Client: My target is a sialidase from a Chloroflexota bacterium. The site is a patch of strands and loops rich in aromatic residues.

The target sequence is: MTAANRTTEERRVNWESLGGSLASTPAVVSWAGNEMQVFAIFADGQLWSRYWDGAAWHEWHPQGGELTGSPTACTWGADRIDVFARGVDGGLWHLWYEANGWQRWESLGQVASDPAASSWGRDRIDVFALGTDGDLLHAAWDGKSWSVA

My starting 68-residue minibinder is: QAFEKNPNSPYSQIYKIFQDKGLLEAVKALKKLAKDKNDPELLELVDKGFYGPGSKEKLAALLKAKAQ

Predicted starting complex, target first:
């Protein structure tokens, strides 16, 4: 019962290249049935994003940061995207999109892993990461502030 | 309507691009206009503001306000 006994079923797909110089796995969110945003950390250490507006892919845009690992993202709908990534400084960094567009990076403290994030509705975000003690850290956004453990 | 009253406004012309060709081409046209007018506030808005939720509605509202 080894790798030689592995069963796979492969579908043939016509992949298209969206370009870029990725140094991470991508993250993707969709807030509407025909729109989405893709994120990755490129070789330059920045977050880069690419927007599908329902009809066309916009170009890759740099979003800044001095980042490592792979990002995660979530959305609660038509007016918000949140992106989280680990910085080279070991911090959990957060960038968001709202009414005036892409906003700014903020630090949410030290973590020991790439993050995971979820939003169950407007004004609610939950972000998780490994702590330096091997425990699971959690912070929640309630619409006004971050409640950290 | 602002576009009907000001059909030769560059903002009215960009709104027609938006209707005919979609958000991407309209954003490109607005970026060129911001550069041509040497308008750094508009350029920053264009560079950040139309790449996510609500972008089509925000673009239409901005163009309408500017065309007046």
């Amino acid at each position: 019962m080894t790798a030689a006994n592995r069963t796979t079923e492969e579908r043939r797909v016509n992949w298209e290249s969206l370009g870029g110089s990725l140094a991470s796995t991508p993250a993707v969110v969709s807030w509407a049935g025909n729109e989405m945003q893709v994120f990755a950390i490129f070789a330059d250490g920045q977050l880069w994003s690419r927007y599908w507006d329902g009809a066309a892919w916009h170009e890759w845009h740099p979003q800044g940061g001095e980042l490592t690992g792979s990002p995660t993202a979530c959305t609660w709908g038509a007016d918000r995207i949140d992106v989280f990534a680990r910085g080279v400084d070991g911090g959990l960094w957060h960038l968001w999109y709202e009414a005036n567009g892409w906003q700014r990076w903020e630090s949410l403290g030290q973590v020991a892993s790439d993050p995971a994030a979820s939003s169950w509705g407007r004004d609610r975000i939950d972000v998780f990461a490994l702590g330096t003690d091997g425990d699971l850290l959690h912070a929640a956004w309630d619409g006004k502030s971050w409640s950290v453990a | 309507q602002a576009f009907e009253k000001n059909p030769n406004s560059p903002y009215s012309q960009i709104y027609k691009i938006f209707q005919d060709k979609g958000l991407l081409e309209a954003v490109k046209a607005l970026k060129k206009l911001a550069k041509d007018k040497n308008d750094p506030e508009l350029l920053e808005l264009v560079d950040k503001g139309f790449y996510g939720p609500g972008s089509k509605e925000k673009l239409a509202a901005l163009l309408k306000a500017k065309a007046q």

Consultant: All the structures and binding effects we discuss are computed, not measured.

Client: Binder K56, in helix 4, hydrogen-bonds to the backbone of target D53. Is binding preserved, improved or reduced following K56P?

Consultant: Greatly reduced, the predictions say, with no reliable placement of the binder. Proline cannot donate that bond and may distort the helix.

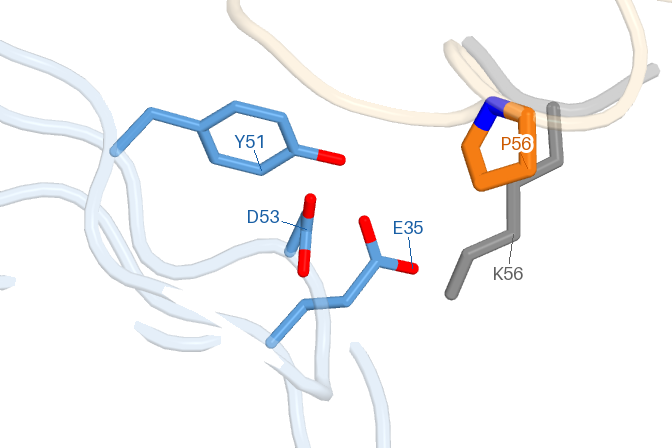
K56P near target E35, Y51 and D53, with the old side chain gray, the new one orange and target residues blue. The close-ups each come from a single predicted structure, whose polar contacts are dashed; some don't hold up in repeat predictions, and the text doesn't count them.

Client: Binder G52, in a loop, makes backbone hydrogen bonds to target Y51 and Y97. Would you expect G52R to loosen the hold?

Consultant: Yes, the predicted hold loosens sharply, and no convincing complex emerges. Arginine probably needs more room than this loop has.

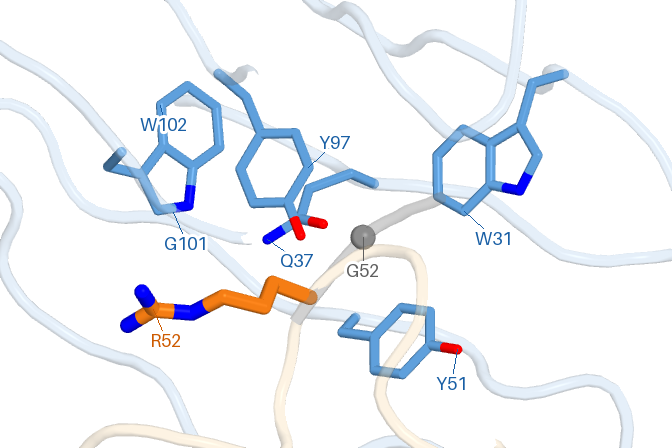
G52R near target Q37, Y51, Y97 and W102.

Client: Binder K48, in helix 3, grazes target Y97, G101 and W102, while loop residue P53 rests against target W31, A78, D79, I81 and Y97. Is the K48R+P53S variant going to bind worse?

Consultant: Yes, far worse by prediction, with no dependable binding position. I suspect the loss of proline's nonpolar contacts, but the two mutations aren't separated.

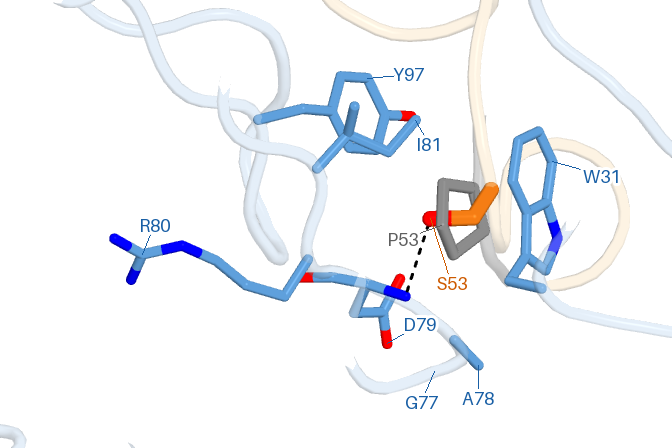
P53S near target W31, A78, I81 and Y97.

Client: Binder L23, in helix 2, lies against target Y51, D53 and H58. What is the impact of L23N on binding strength?

Consultant: Computed strength drops steeply, leaving the binder's placement uncertain. Polar asparagine is probably a poor substitute for leucine against those rings.

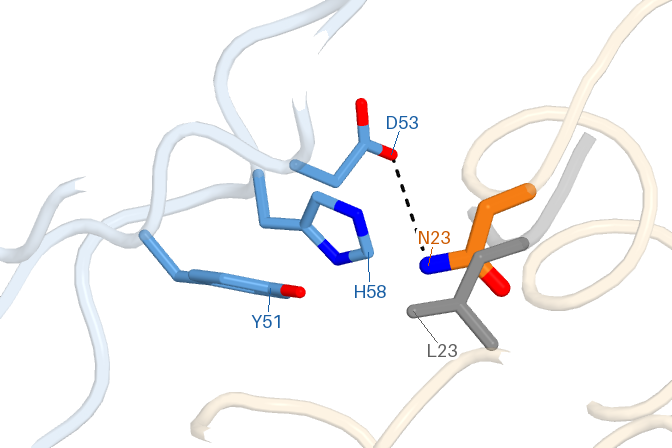
L23N near target Y51, D53 and H58.

Client: Back to binder G52 and its backbone bonds to target Y51 and Y97. How does G52V alter recognition?

Consultant: Predicted recognition worsens. Valine touches target Y97 and W102, but its neighbours trade contacts: binder G49 loses a backbone bond to target Y97 and binder P53 gains one. The loop seems to rearrange at a cost.

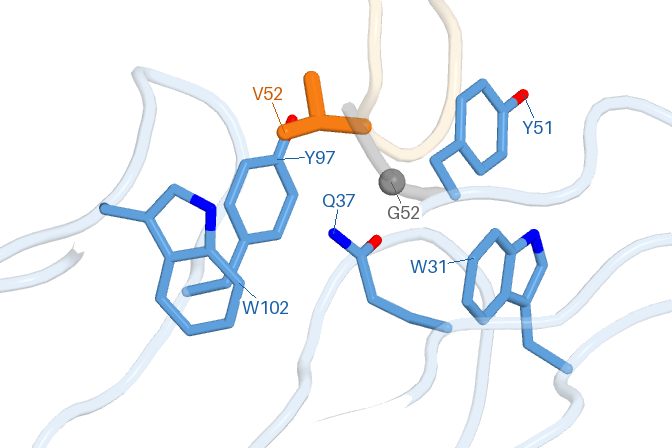
G52V near target Y51, Y97 and W102.

Client: The binder's own Y51, in that loop, leans on target Y51, H58 and H61. Does Y51T preserve, improve or reduce binding?

Consultant: Predicted binding is roughly preserved, so the starting design remains the running best. Threonine hydrogen-bonds to target W102, and its backbone to target Q37, perhaps offsetting the lost ring.

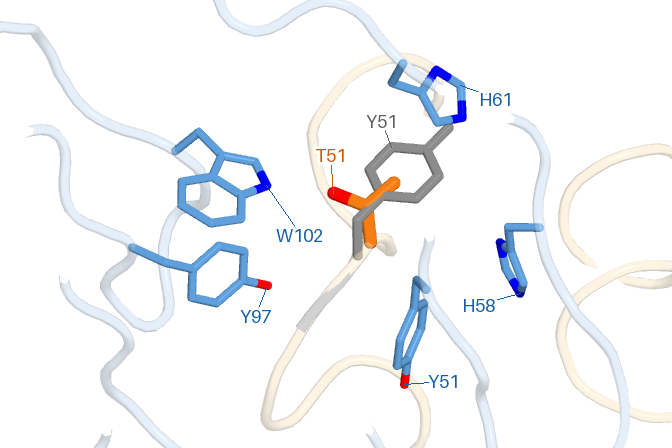
Binder Y51T near target Y51, H58, H61 and W102.

Client: Binder L24, in helix 2, contacts target A56 and H58. Would L24A loosen the hold?

Consultant: No, it tightens the modelled hold and becomes the running best. Alanine still touches target H58, while binder V27, K28 and D47 now meet target H58, E59 and H61, respectively. Some other contacts go, but the smaller side chain may let the helix settle closer.

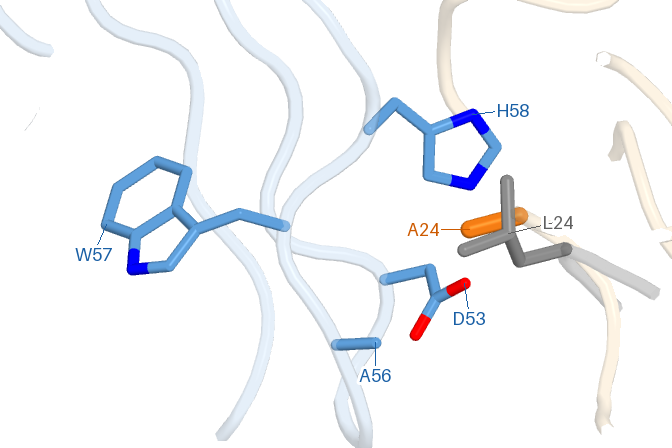
L24A near target A56 and H58.

Client: Binder D47, in helix 3, sits against target H61 and makes a backbone hydrogen bond to it. Will adding D47P make binding worse?

Consultant: No, better by prediction, so it carries forward. The backbone bond stays, binder K31 gains a salt bridge to target E59, and binder K48 reaches target N100 and G101. Proline may favor a useful local backbone shape.

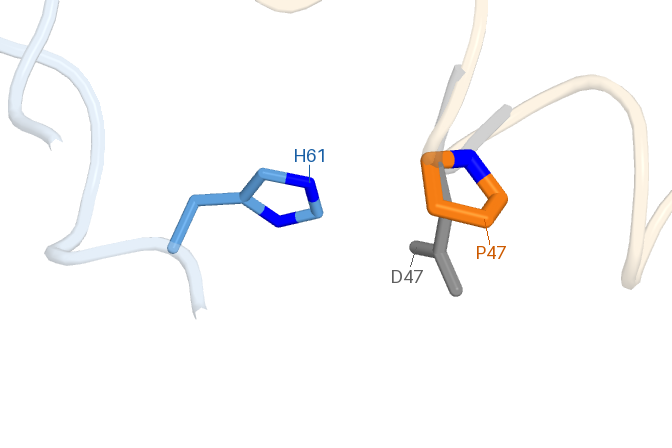
D47P near target H61.

Client: Binder P47 has that bond; binder Y51 now touches target H58 and H61 and makes backbone bonds to target Q37 and W102. What does P47W+Y51W do to binding strength?

Consultant: Predicted strength decreases. Binder W51 keeps tyrosine's contacts and W47 lies against target H61 and P62, but the salt bridge to target E59 and a contact with target N100 disappear. The added bulk may shift the binder.

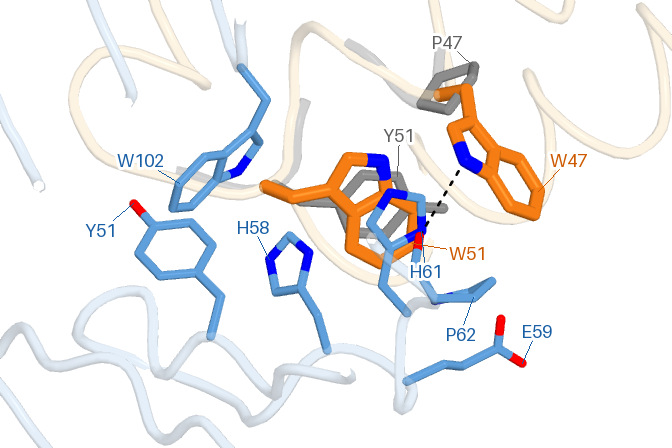
P47W+Y51W near target H58, H61, P62 and W102.

Client: Binder K31, in helix 2, pairs with target E59, and G49, in helix 3, only brushes target Y97, N100 and G101. How does K31E+G49H change recognition?

Consultant: Modelled recognition improves, giving a new running best. Binder E31 hydrogen-bonds to target H61, while binder H49 and K48 bond to the backbones of target N100 and W102, respectively. These apparently outweigh the lost salt bridge and backbone bonds, though neither mutation can take sole credit.

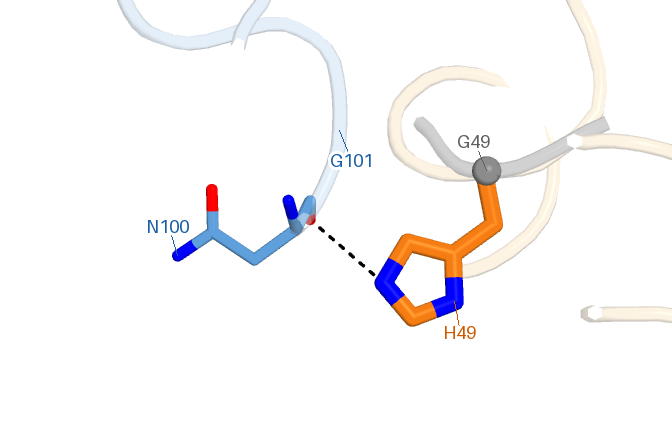
G49H near target N100 and G101.

Client: Binder K28, in helix 2, forms a salt bridge with target E59, and binder E31 bonds to target H61. Is binding preserved, improved or reduced with K28L+E31F?

Consultant: Heavily reduced, by prediction. Leucine still touches target E59 but cannot pair with its charge, and phenylalanine finds no lasting partner. Losing both polar interactions is the likely cost.

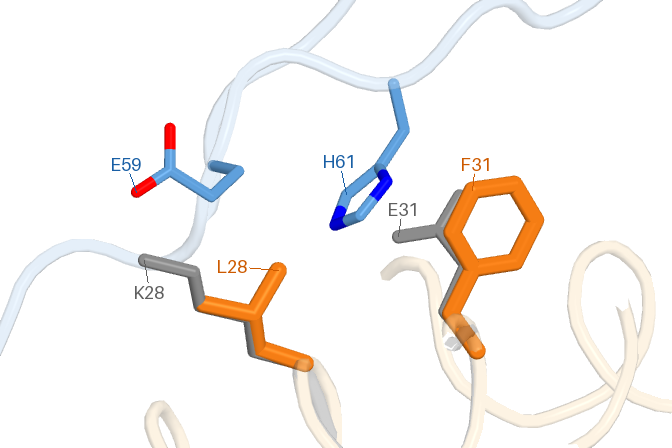
K28L+E31F near target E59 and H61.

Client: Binder Y51 now rests on target H61 and P62, keeping its backbone bonds. Would you expect Y51W alone to loosen the hold?

Consultant: No, the expected hold is about the same, and tyrosine stays. Tryptophan retains those contacts and adds a hydrogen bond to target H61. That casts suspicion on P47W in the earlier pair, although the surrounding design differs.

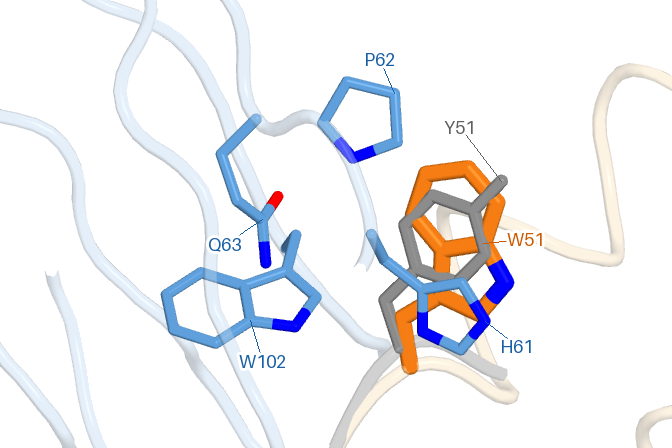
Binder Y51W near target H61, P62 and W102.

Client: Given binder E31's hydrogen bond to target H61, is the E31A variant going to bind worse?

Consultant: Yes, predicted binding is worse. Alanine makes no persistent target contact, which suggests that glutamate's bond is useful.

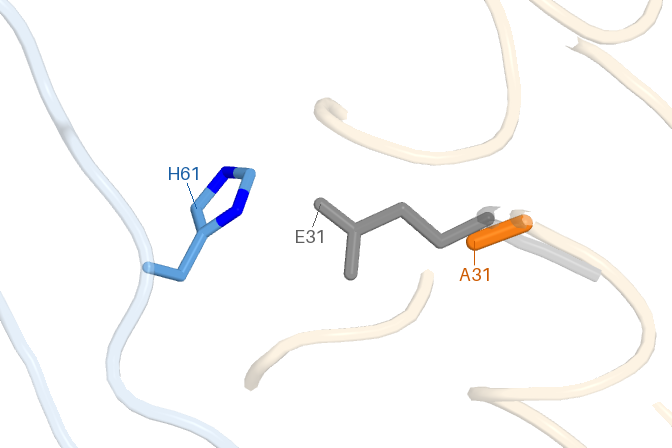
E31A near target H61.

Client: Binder G52 now only skims target Q37, Y51 and W102. What impact does G52V have on binding strength here?

Consultant: Computed strength falls sharply, with no trustworthy bound arrangement. Even with little direct contact, glycine probably matters for its small size or backbone freedom.

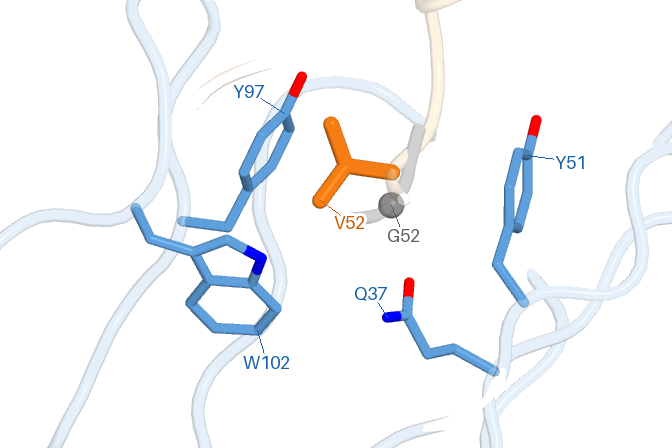
G52V near target Q37, Y51, Y97 and W102.

Client: Binder A24 touches target H58, and binder P47 hardly reaches target W102. How does A24N+P47N affect recognition?

Consultant: Predicted recognition is much worse. The asparagines contact target H58 and H61, but binder V27 and E31 lose their hold on those same histidines. Helix 2 may be displaced, and either mutation could contribute.

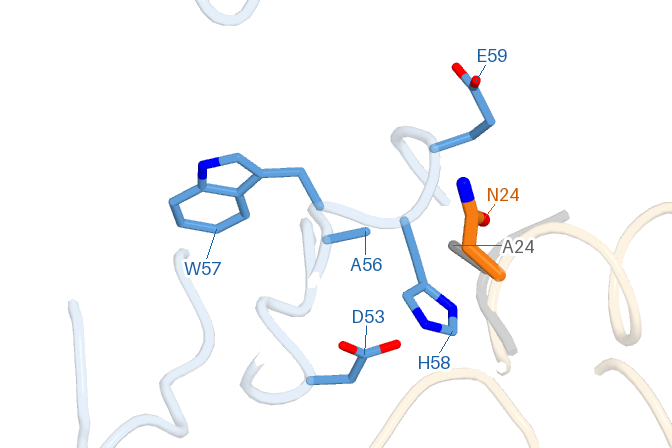
A24N near target A56, H58 and E59.

Client: Binder Y51 still has its ring against target H61 and P62. Does Y51M preserve, improve or reduce binding?

Consultant: It reduces predicted binding. The backbone bonds survive, but contact with target P62 goes, as does a bond from binder K48 to target W102. Since threonine is tolerated in the starting design, ring loss alone may not explain this.

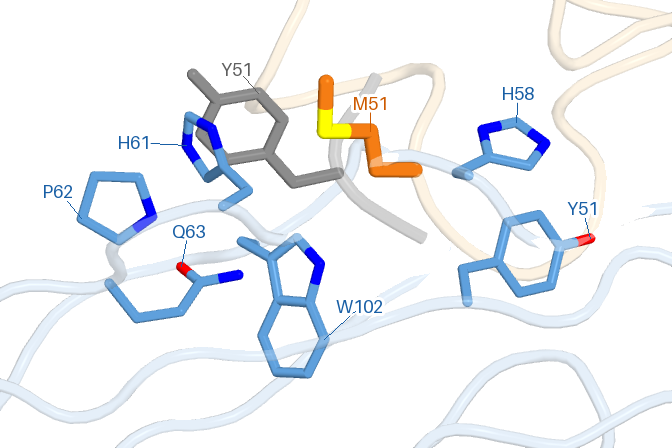
Binder Y51M near target H61, P62 and W102.

Client: Binder A24 meets target H58. Binder K58, in helix 4, hydrogen-bonds to target Y97 and the target A99 backbone, and touches target N100. Would A24Y+K58T loosen the hold?

Consultant: Yes, the modelled hold loosens greatly. Tyrosine contacts target A56, H58 and E59, but binder V27 and K28 lose their partners, and threonine scarcely reaches target N100. Crowding and the loss of lysine's bonds are both plausible causes.

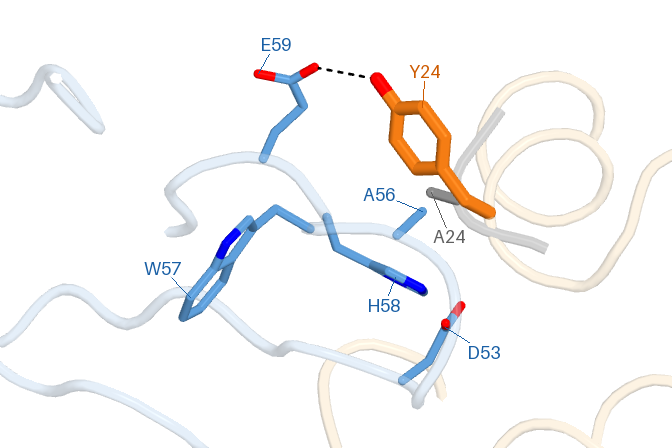
A24Y near target A56, H58 and E59.

Client: With binder A24 against target H58, is A24Q alone going to bind worse?

Consultant: Yes, far worse in the predictions. Glutamine keeps that contact, but binder V27 leaves target H58, and binder E31 and K48 each lose a hydrogen bond. A longer side chain probably props helix 2 away from the surface.

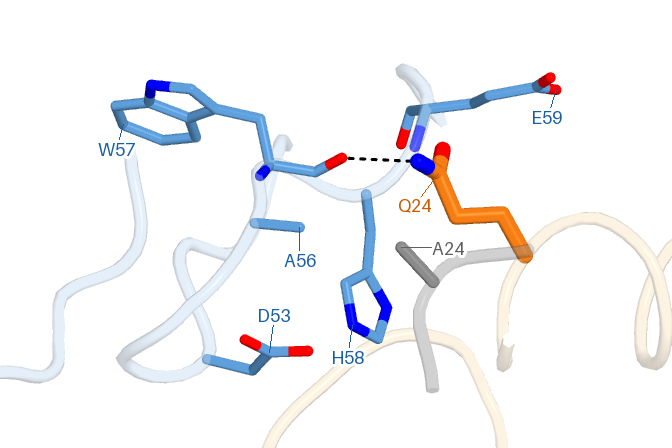
A24Q near target A56, H58 and E59.

Client: Which design is best overall?

Consultant: The one carrying L24A+K31E+D47P+G49H. It is predicted to bind far better than the start, with a confidently modelled interface.

Its sequence is: QAFEKNPNSPYSQIYKIFQDKGLAEAVKALEKLAKDKNDPELLELVPKHFYGPGSKEKLAALLKAKAQ

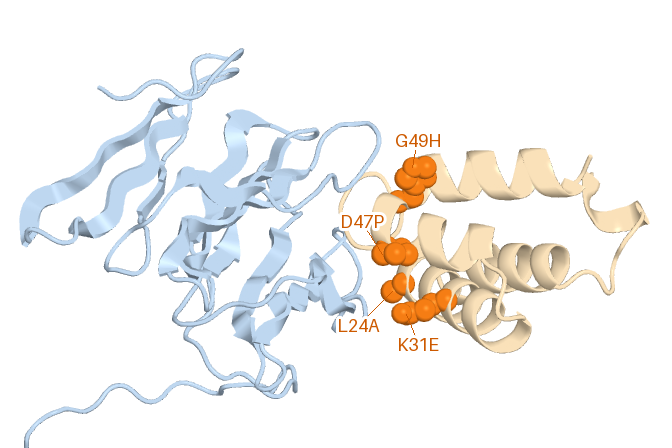
The final complex, with the target pale blue, the binder pale orange and the side chains changed by L24A+K31E+D47P+G49H as orange spheres.

Client: So what does this target want from a binder?

Consultant: Along binder helix 2, the predictions favor nonpolar L23, a small A24 and V27 around target H58. Beyond them, positive binder K28 pairs with target E59, and binder E31 hydrogen-bonds to target H61.

In helix 3, they favor proline at 47, with K48 and H49 bonding to the target backbone. The binder loop does best with glycine at 52 and with P53 nestled against target W31, I81 and Y97. Binder position 51 supplies backbone bonds to target Q37 and W102 and accepts tyrosine or tryptophan. In helix 4, the long K58 side chain reaches target Y97 and A99.

On the binder, the predictions argue against larger residues at 24 or 52, asparagine at 23, alanine at 31, methionine at 51 and proline at 56. Replacing binder K28, P53 or K58 also looks risky, though that evidence comes only from paired mutations.